The target is a DUF4358 domain-containing protein from the Terrabacteria group: MKFKFVLGLFLSISLSACSTGKGMSVSSCEQLASRLLNDFNQKDQLERVKDRTVKGLFFQNEQPYSEAVIYRSRKEGSANLIAIIRSKEKKKVKQDLKDYLVELKRQMVHSYPSEVFKISNAILAESDEYVVLVIYDNIELANQKVNNYLSQLDKGKNERNNK

The starting design is an 86-residue minibinder: MKLEDMTKEDIAKELRAISEEAKKNGGSPDVPNVNFLFAVAKAKGGSLEDIAEYLKIAIEIAETDSQRKILENNRKYILELLEAEQ

Predicted complex (target, then binder):
Amino acid sequence: MKFKFVLGLFLSISLSACSTGKGMSVSSCEQLASRLLNDFNQKDQLERVKDRTVKGLFFQNEQPYSEAVIYRSRKEGSANLIAIIRSKEKKKVKQDLKDYLVELKRQMVHSYPSEVFKISNAILAESDEYVVLVIYDNIELANQKVNNYLSQLDKGKNERNNK
Amino acid sequence: MKLEDMTKEDIAKELRAISEEAKKNGGSPDVPNVNFLFAVAKAKGGSLEDIAEYLKIAIEIAETDSQRKILENNRKYILELLEAEQ
């Protein structure tokens, strides 16, 4: 019984917790993006891309997703990015993100060639409902954190289904 | 020592030092490696061929499979750029 109350508060799965809690409207995409921003110490370095800009910049003015949370570098010449996309069309989302990476490499290769190596090592991963793209300086840490969090999302879903 | 005078042996020594510093501090060699290799290439009047050769050295001395794969991917990109110039 103790874990039912705590789980409802943190996962925002209980409608009663969502209807009464301050900050309970934070989506799973926003929660995951926030964890990665904290882990990479990038809260001050990246800024959230506005929703209408997400469509144009990443998805050809289409919306193959139910939710997208994207943070991009404030700094000219940095490719750093955290993108968390919730979608039933994950294959389309992954292809659109790959196309973004190809174009970003073309834009940066002449002025910022060292950044292109970060783009070439970008983490593009998926889970049941999510596609995640990360470009960051520490490639091994980014891979570790993304895979760990996606595994936790899948495990948490299985626990709910098994109940 | 000036970057323009570094031999392949000097480059390998510096790459090992970058790796050791990253291990000591719990950090990553990824950015320092790239910054160092581009700086050496620039100082020598650099070409993409030079960077591909330096990345080959980095691959040969890499201590982990994860680091080797990162460096191999970096070298693959440089080789693709060289191919496109033809």

The site is a mostly helical patch spanning the target's K105 to N121, together with its D137 to E140. From helix 2, the binder's V34 and F38 rest against target F117, while helix 4 runs from target E140 past N121 to V109. No binding measurements enter this account; every structure and effect is predicted.

Each variant makes swaps in the template, the best binder so far, and is compared with it.

## Variant 1: I70L

Computed for I70L: much weaker binding to the target. In helix 4, I70 lies against the target's I139 and E140. Leucine is equally hydrophobic but branches differently, so shape may matter, although the variant yields no reliable complex to inspect.

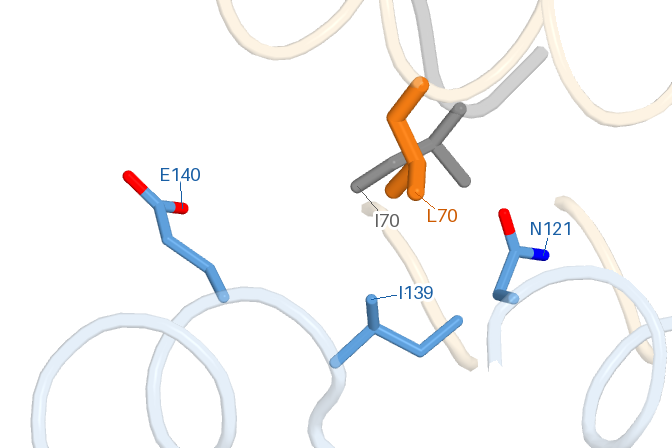
I70L near target N121, I139 and E140, with the old side chain gray, the new one orange and target residues blue. Dashes in these pictures mark polar contacts in a single prediction; some don't hold up in repeat predictions, and the text doesn't count them.

## Variant 2: L71F

Against the target, the L71F variant is predicted to perform far worse than the template. L71, in helix 4, has no steady target contact, and with phenylalanine the binder's placement becomes uncertain. The contacts do not explain the loss.

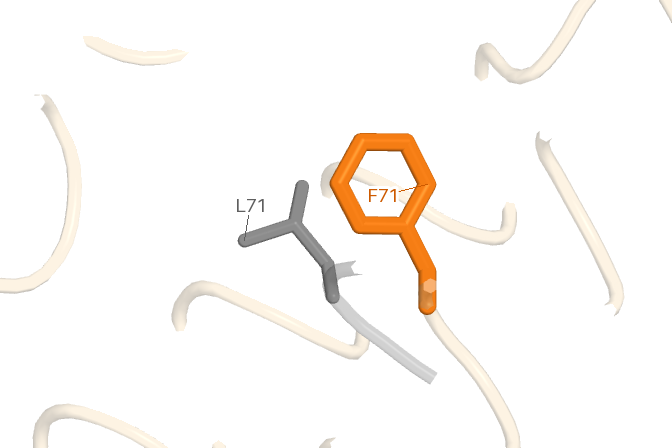
L71F, with no target residue close enough to draw.

## Variant 3: Y77F and L81Q

Y77F with L81Q is worth a look, because it impairs predicted binding. In helix 4, Y77 touches the target's V116 and F117, whereas F77 touches K105, V109 and V116. L81 leans on target V109, which Q81 only grazes. Losing that hydrophobic contact could be the cost, but the swaps are not separated here.

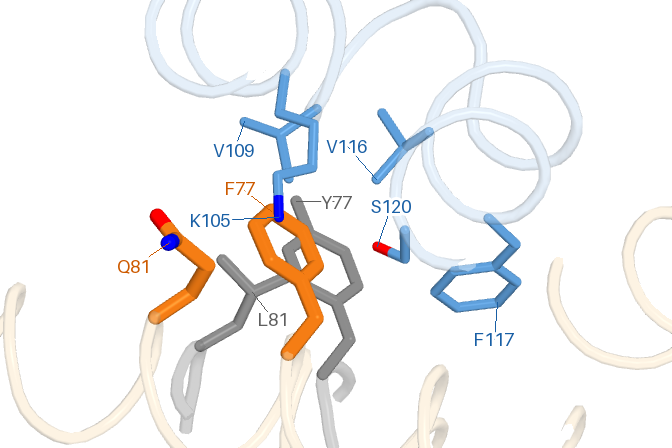
Y77F and L81Q near target K105, V109, V116 and F117.

## Variant 4: S66Q

With S66Q, the modelled binder underperforms the template by a wide margin. S66, in helix 4, hydrogen-bonds to the target's E140. Glutamine could also donate a hydrogen bond but may be too long here; no dependable pose emerges.

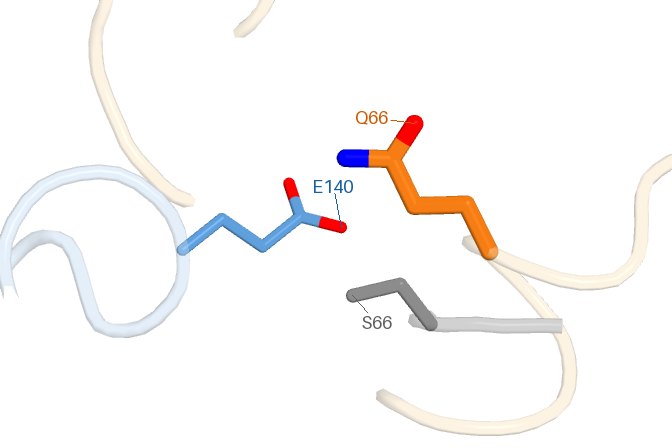
S66Q, laid onto the template's pose, beside target E140.

## Variant 5: F38L and L71F

F38L with L71F may render the binder far less potent, according to the prediction. F38 sits against the target's P113 and F117, and the variant has no convincing placement. L71F alone already causes a large loss, so we learn little about L38.

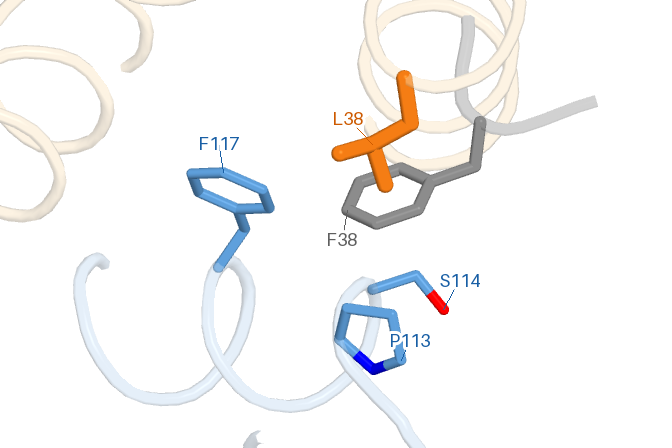
F38L near target P113, S114 and F117.

## Variant 6: V31L and I70N

Computed for V31L with I70N: much weaker binding. V31, in helix 2, touches the target's D137, and I70 covers its I139 and E140. One swap adds bulk and the other polarity, but with no trustworthy complex we cannot apportion the loss.

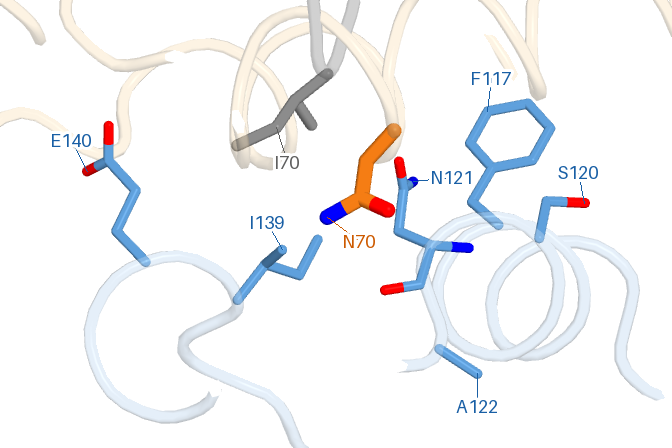
I70N, laid onto the template's pose, near target F117, N121, I139 and E140.

## Variant 7: D30L and N74Y

The variant with D30L and N74Y is predicted to perform worse than the template. In helix 2, D30 hydrogen-bonds to the backbone of target I139; L30 cannot, and meets target F117 instead. In helix 4, Y74 trades asparagine's hydrogen bond to target N121 for one to the P113 backbone, and contacts V116 as well as F117.

The binder's V31, I70 and L71 also reach target F117, while F38 leaves it, V34 leaves target S114, and S66 loses its hydrogen bond to target E140. The lost polar contacts may outweigh the new packing.

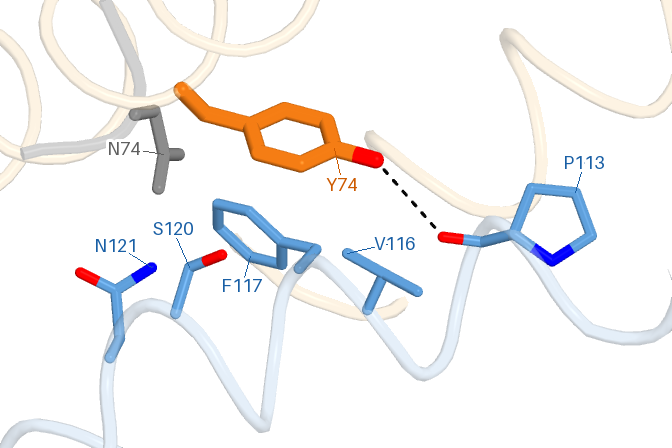
N74Y near target P113, V116, F117 and N121.

## Variant 8: Q67H and Y77F

Q67H with Y77F deserves a look, because it sharply impairs predicted binding. Q67, in helix 4, hydrogen-bonds to the target's E140, and a stiffer histidine may not reproduce that geometry. This is conjecture, since the pose is uncertain and Y77 changes too.

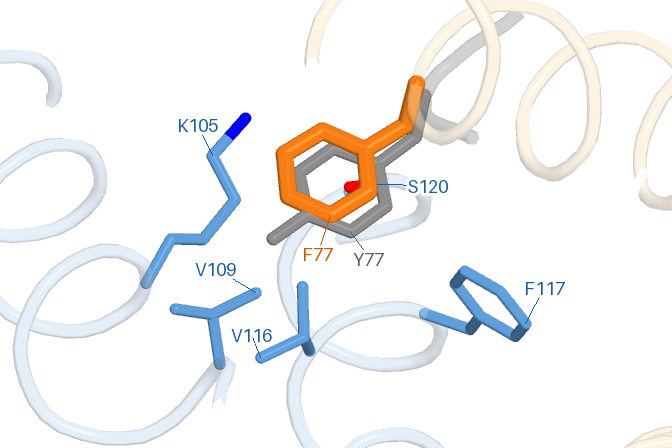
Y77F near target K105, V109, V116 and F117.

## Variant 9: I70N and N74Y

With I70N and N74Y, the modelled binder outperforms the template. Where I70 touched the target's I139 and E140, N70 touches F117, N121 and I139, with a backbone hydrogen bond to N121. Y74 again lies on target V116 and F117 and bonds to the P113 backbone.

Elsewhere, the binder's D30 moves from target I139 to F117, L71 gains F117, F38 loses it, and Y77 reaches target K105. Both swaps have appeared in losing pairs, so context seems to matter: perhaps N70 takes over at target N121 as Y74 lets go. The pair becomes the template.

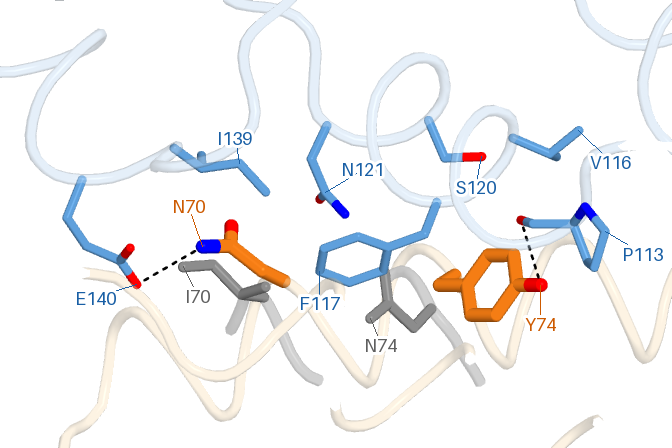
I70N and N74Y near target P113, V116, F117, N121 and I139.

## Variant 10: D30Y and Y74N

D30Y with Y74N is expected to leave the binder far less potent. A large ring replaces D30 beside target F117, while the ring covering target V116 and F117 disappears. Either could be responsible, and no reliable pose distinguishes them.

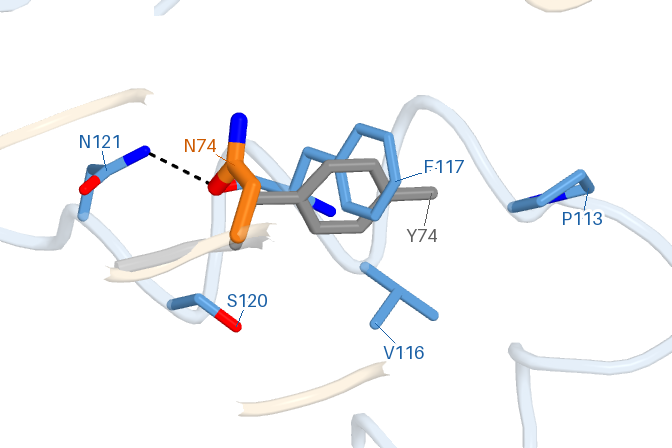
Y74N near target P113, V116, F117 and N121.

## Variant 11: S28D and F38Y

Computed for S28D with F38Y: much weaker binding. S28, in a binder loop, touches the target's N138, whereas D28 only brushes its D137. Y38 keeps phenylalanine's contact with target P113. Repulsion between the aspartates is plausible, though the added hydroxyl could also contribute.

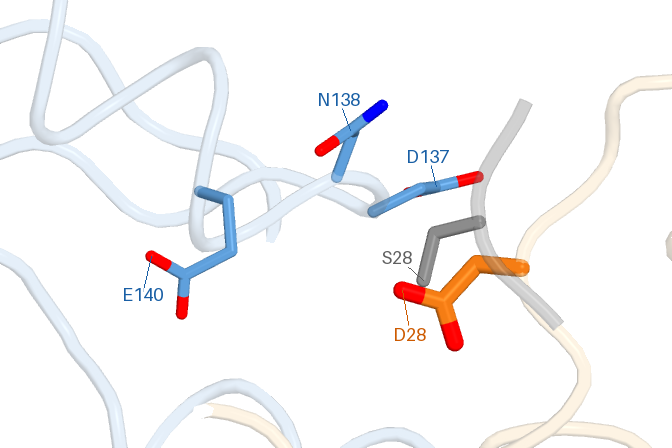
S28D near target D137, N138 and E140.

## Variant 12: Y77F

The Y77F variant is predicted to perform about on par with the template, which stays. F77 retains tyrosine's contacts with the target's K105 and V116 and adds V109. The hydroxyl appears dispensable, which casts more suspicion on L81Q and Q67H in the earlier pairs.

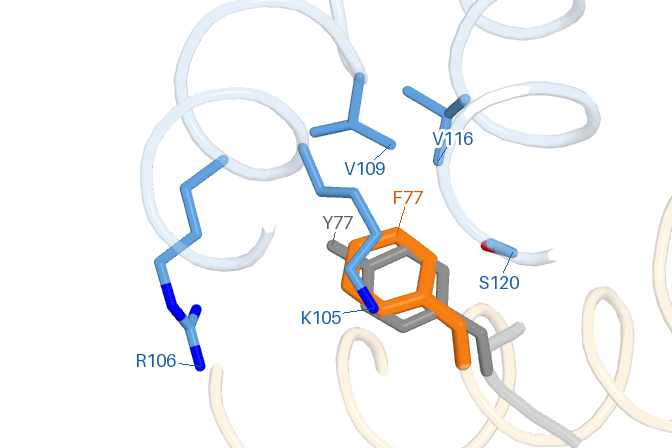
Y77F near target K105, V109 and V116.

## Variant 13: Y74H

Y74H merits attention, because it greatly impairs predicted binding. H74 still touches the target's V116 and F117 but loses the hydrogen bond to the P113 backbone. Either that bond matters, or the smaller, more polar ring covers this hydrophobic surface poorly.

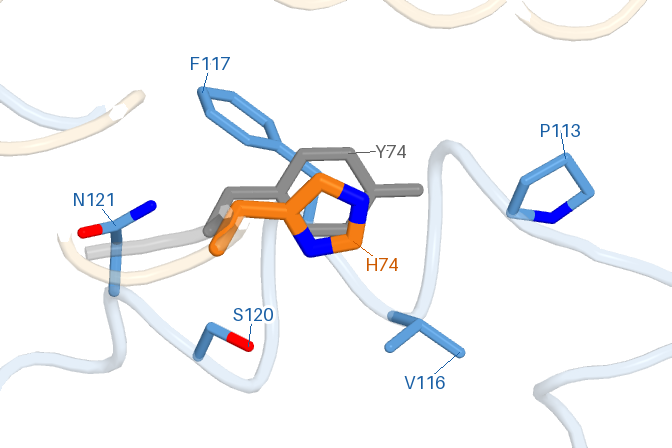
Y74H near target P113, V116 and F117.

## Variant 14: D30N

With D30N, the modelled binder falls far short of the template. D30 lies against target F117, and asparagine keeps its size while removing its charge. The pose becomes uncertain; the charge may matter, but the contacts do not say why.

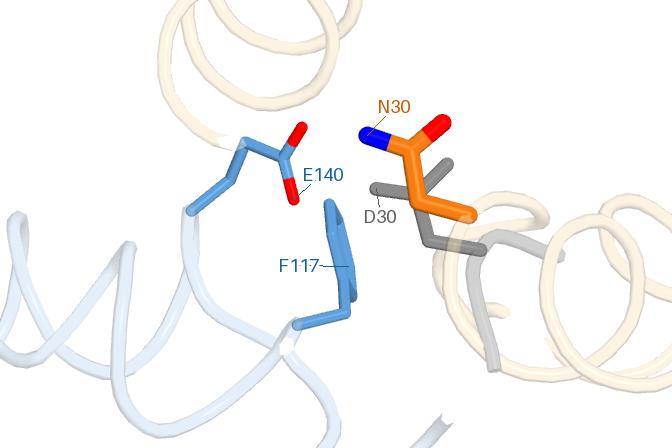
D30N near target F117 and E140.

## Variant 15: Y74F and Y77F

Y74F with Y77F is expected to leave the binder about equally potent, and the template stands. F74 stays on the target's V116 and F117 without bonding to P113, F77 adds target V109, and S66 slips off target E140. Phenylalanine and histidine both lose the bond, so the hydrophobic ring probably matters more at binder position 74.

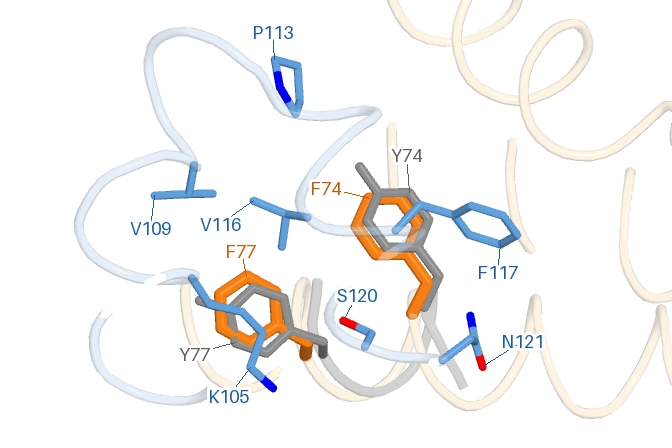
Y74F and Y77F near target K105, V109, P113, V116 and F117.

## Variant 16: Y74K

Computed for Y74K: much weaker binding, with no dependable pose. A flexible, charged chain replaces the ring on target V116 and F117, and the loss fits a preference for hydrophobic cover there.

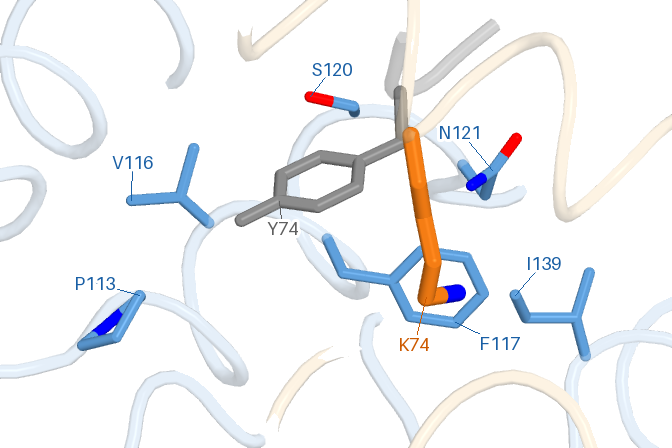
Y74K, laid onto the template's pose, near target P113, V116 and F117.

## Variant 17: F38L

The F38L variant is predicted to perform better than the template. F38 now touches only target P113, while L38 touches both P113 and S114. The binder's V31 gains target F117 as L71 loses it. The smaller side chain may let helix 2 settle more snugly. F38L is carried forward, a reminder that a swap in a losing pair deserves its own test.

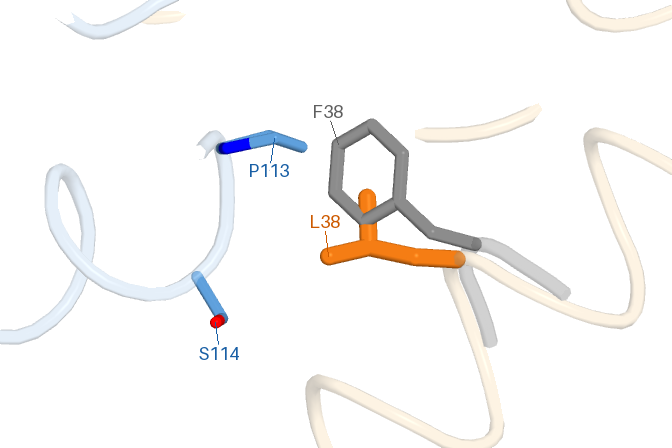
F38L near target P113 and S114.

## Variant 18: I61V and Y77F

I61V with Y77F is worth a look, because it hardly moves predicted binding. Position 61, in helix 3, has no steady target contact with either residue, and F77 again adds target V109 to K105 and V116. Neither swap is kept.

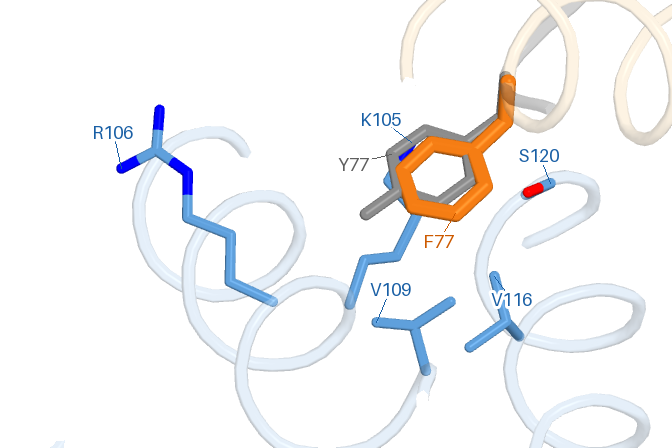
Y77F near target K105, V109 and V116.

## What the target asks of a binder

The best design carries F38L, I70N and N74Y. Its modelled interface is confident, and it is predicted to bind far better than the start.

Its sequence: MKLEDMTKEDIAKELRAISEEAKKNGGSPDVPNVNFLLAVAKAKGGSLEDIAEYLKIAIEIAETDSQRKNLENYRKYILELLEAEQ

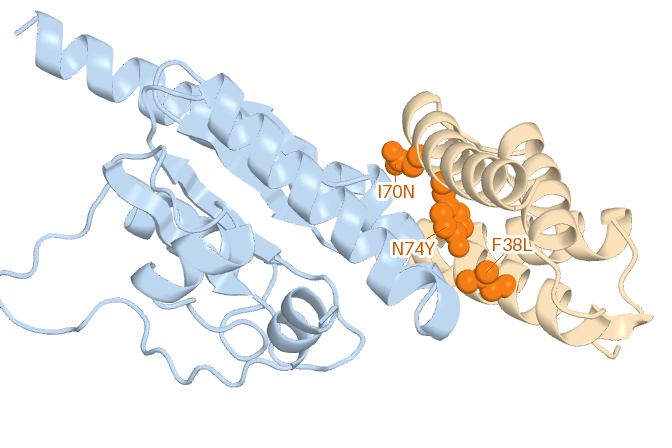
The final complex, with the target pale blue, the binder pale orange and side chains that differ from the start as orange spheres.

The predictions favor surrounding target F117, here with the binder's D30, V31, V34, N70 and Y74. Alongside N70, position 74 does best with tyrosine or phenylalanine over target V116 and F117. Either ring also serves at binder position 77, against target K105 and V116. At position 38, leucine suits target P113 and S114 better than phenylalanine does once N70 and Y74 are present.

Polar side chains complete the modelled interface: the binder's N35 hydrogen-bonds to target S114, N73 to N121, and N70 to both N121 and E140. N70 is favored only in company with a hydrophobic ring at 74. Small S66 is preferred to glutamine beside target E140, and D30 is worth retaining even though it lies near E140's like charge.

In the binder, the predictions disfavor histidine or lysine at 74, asparagine at 30, leucine at 70 and phenylalanine at 71. An acidic residue at 28, near target D137, is also suspect, though it is tested only in a pair.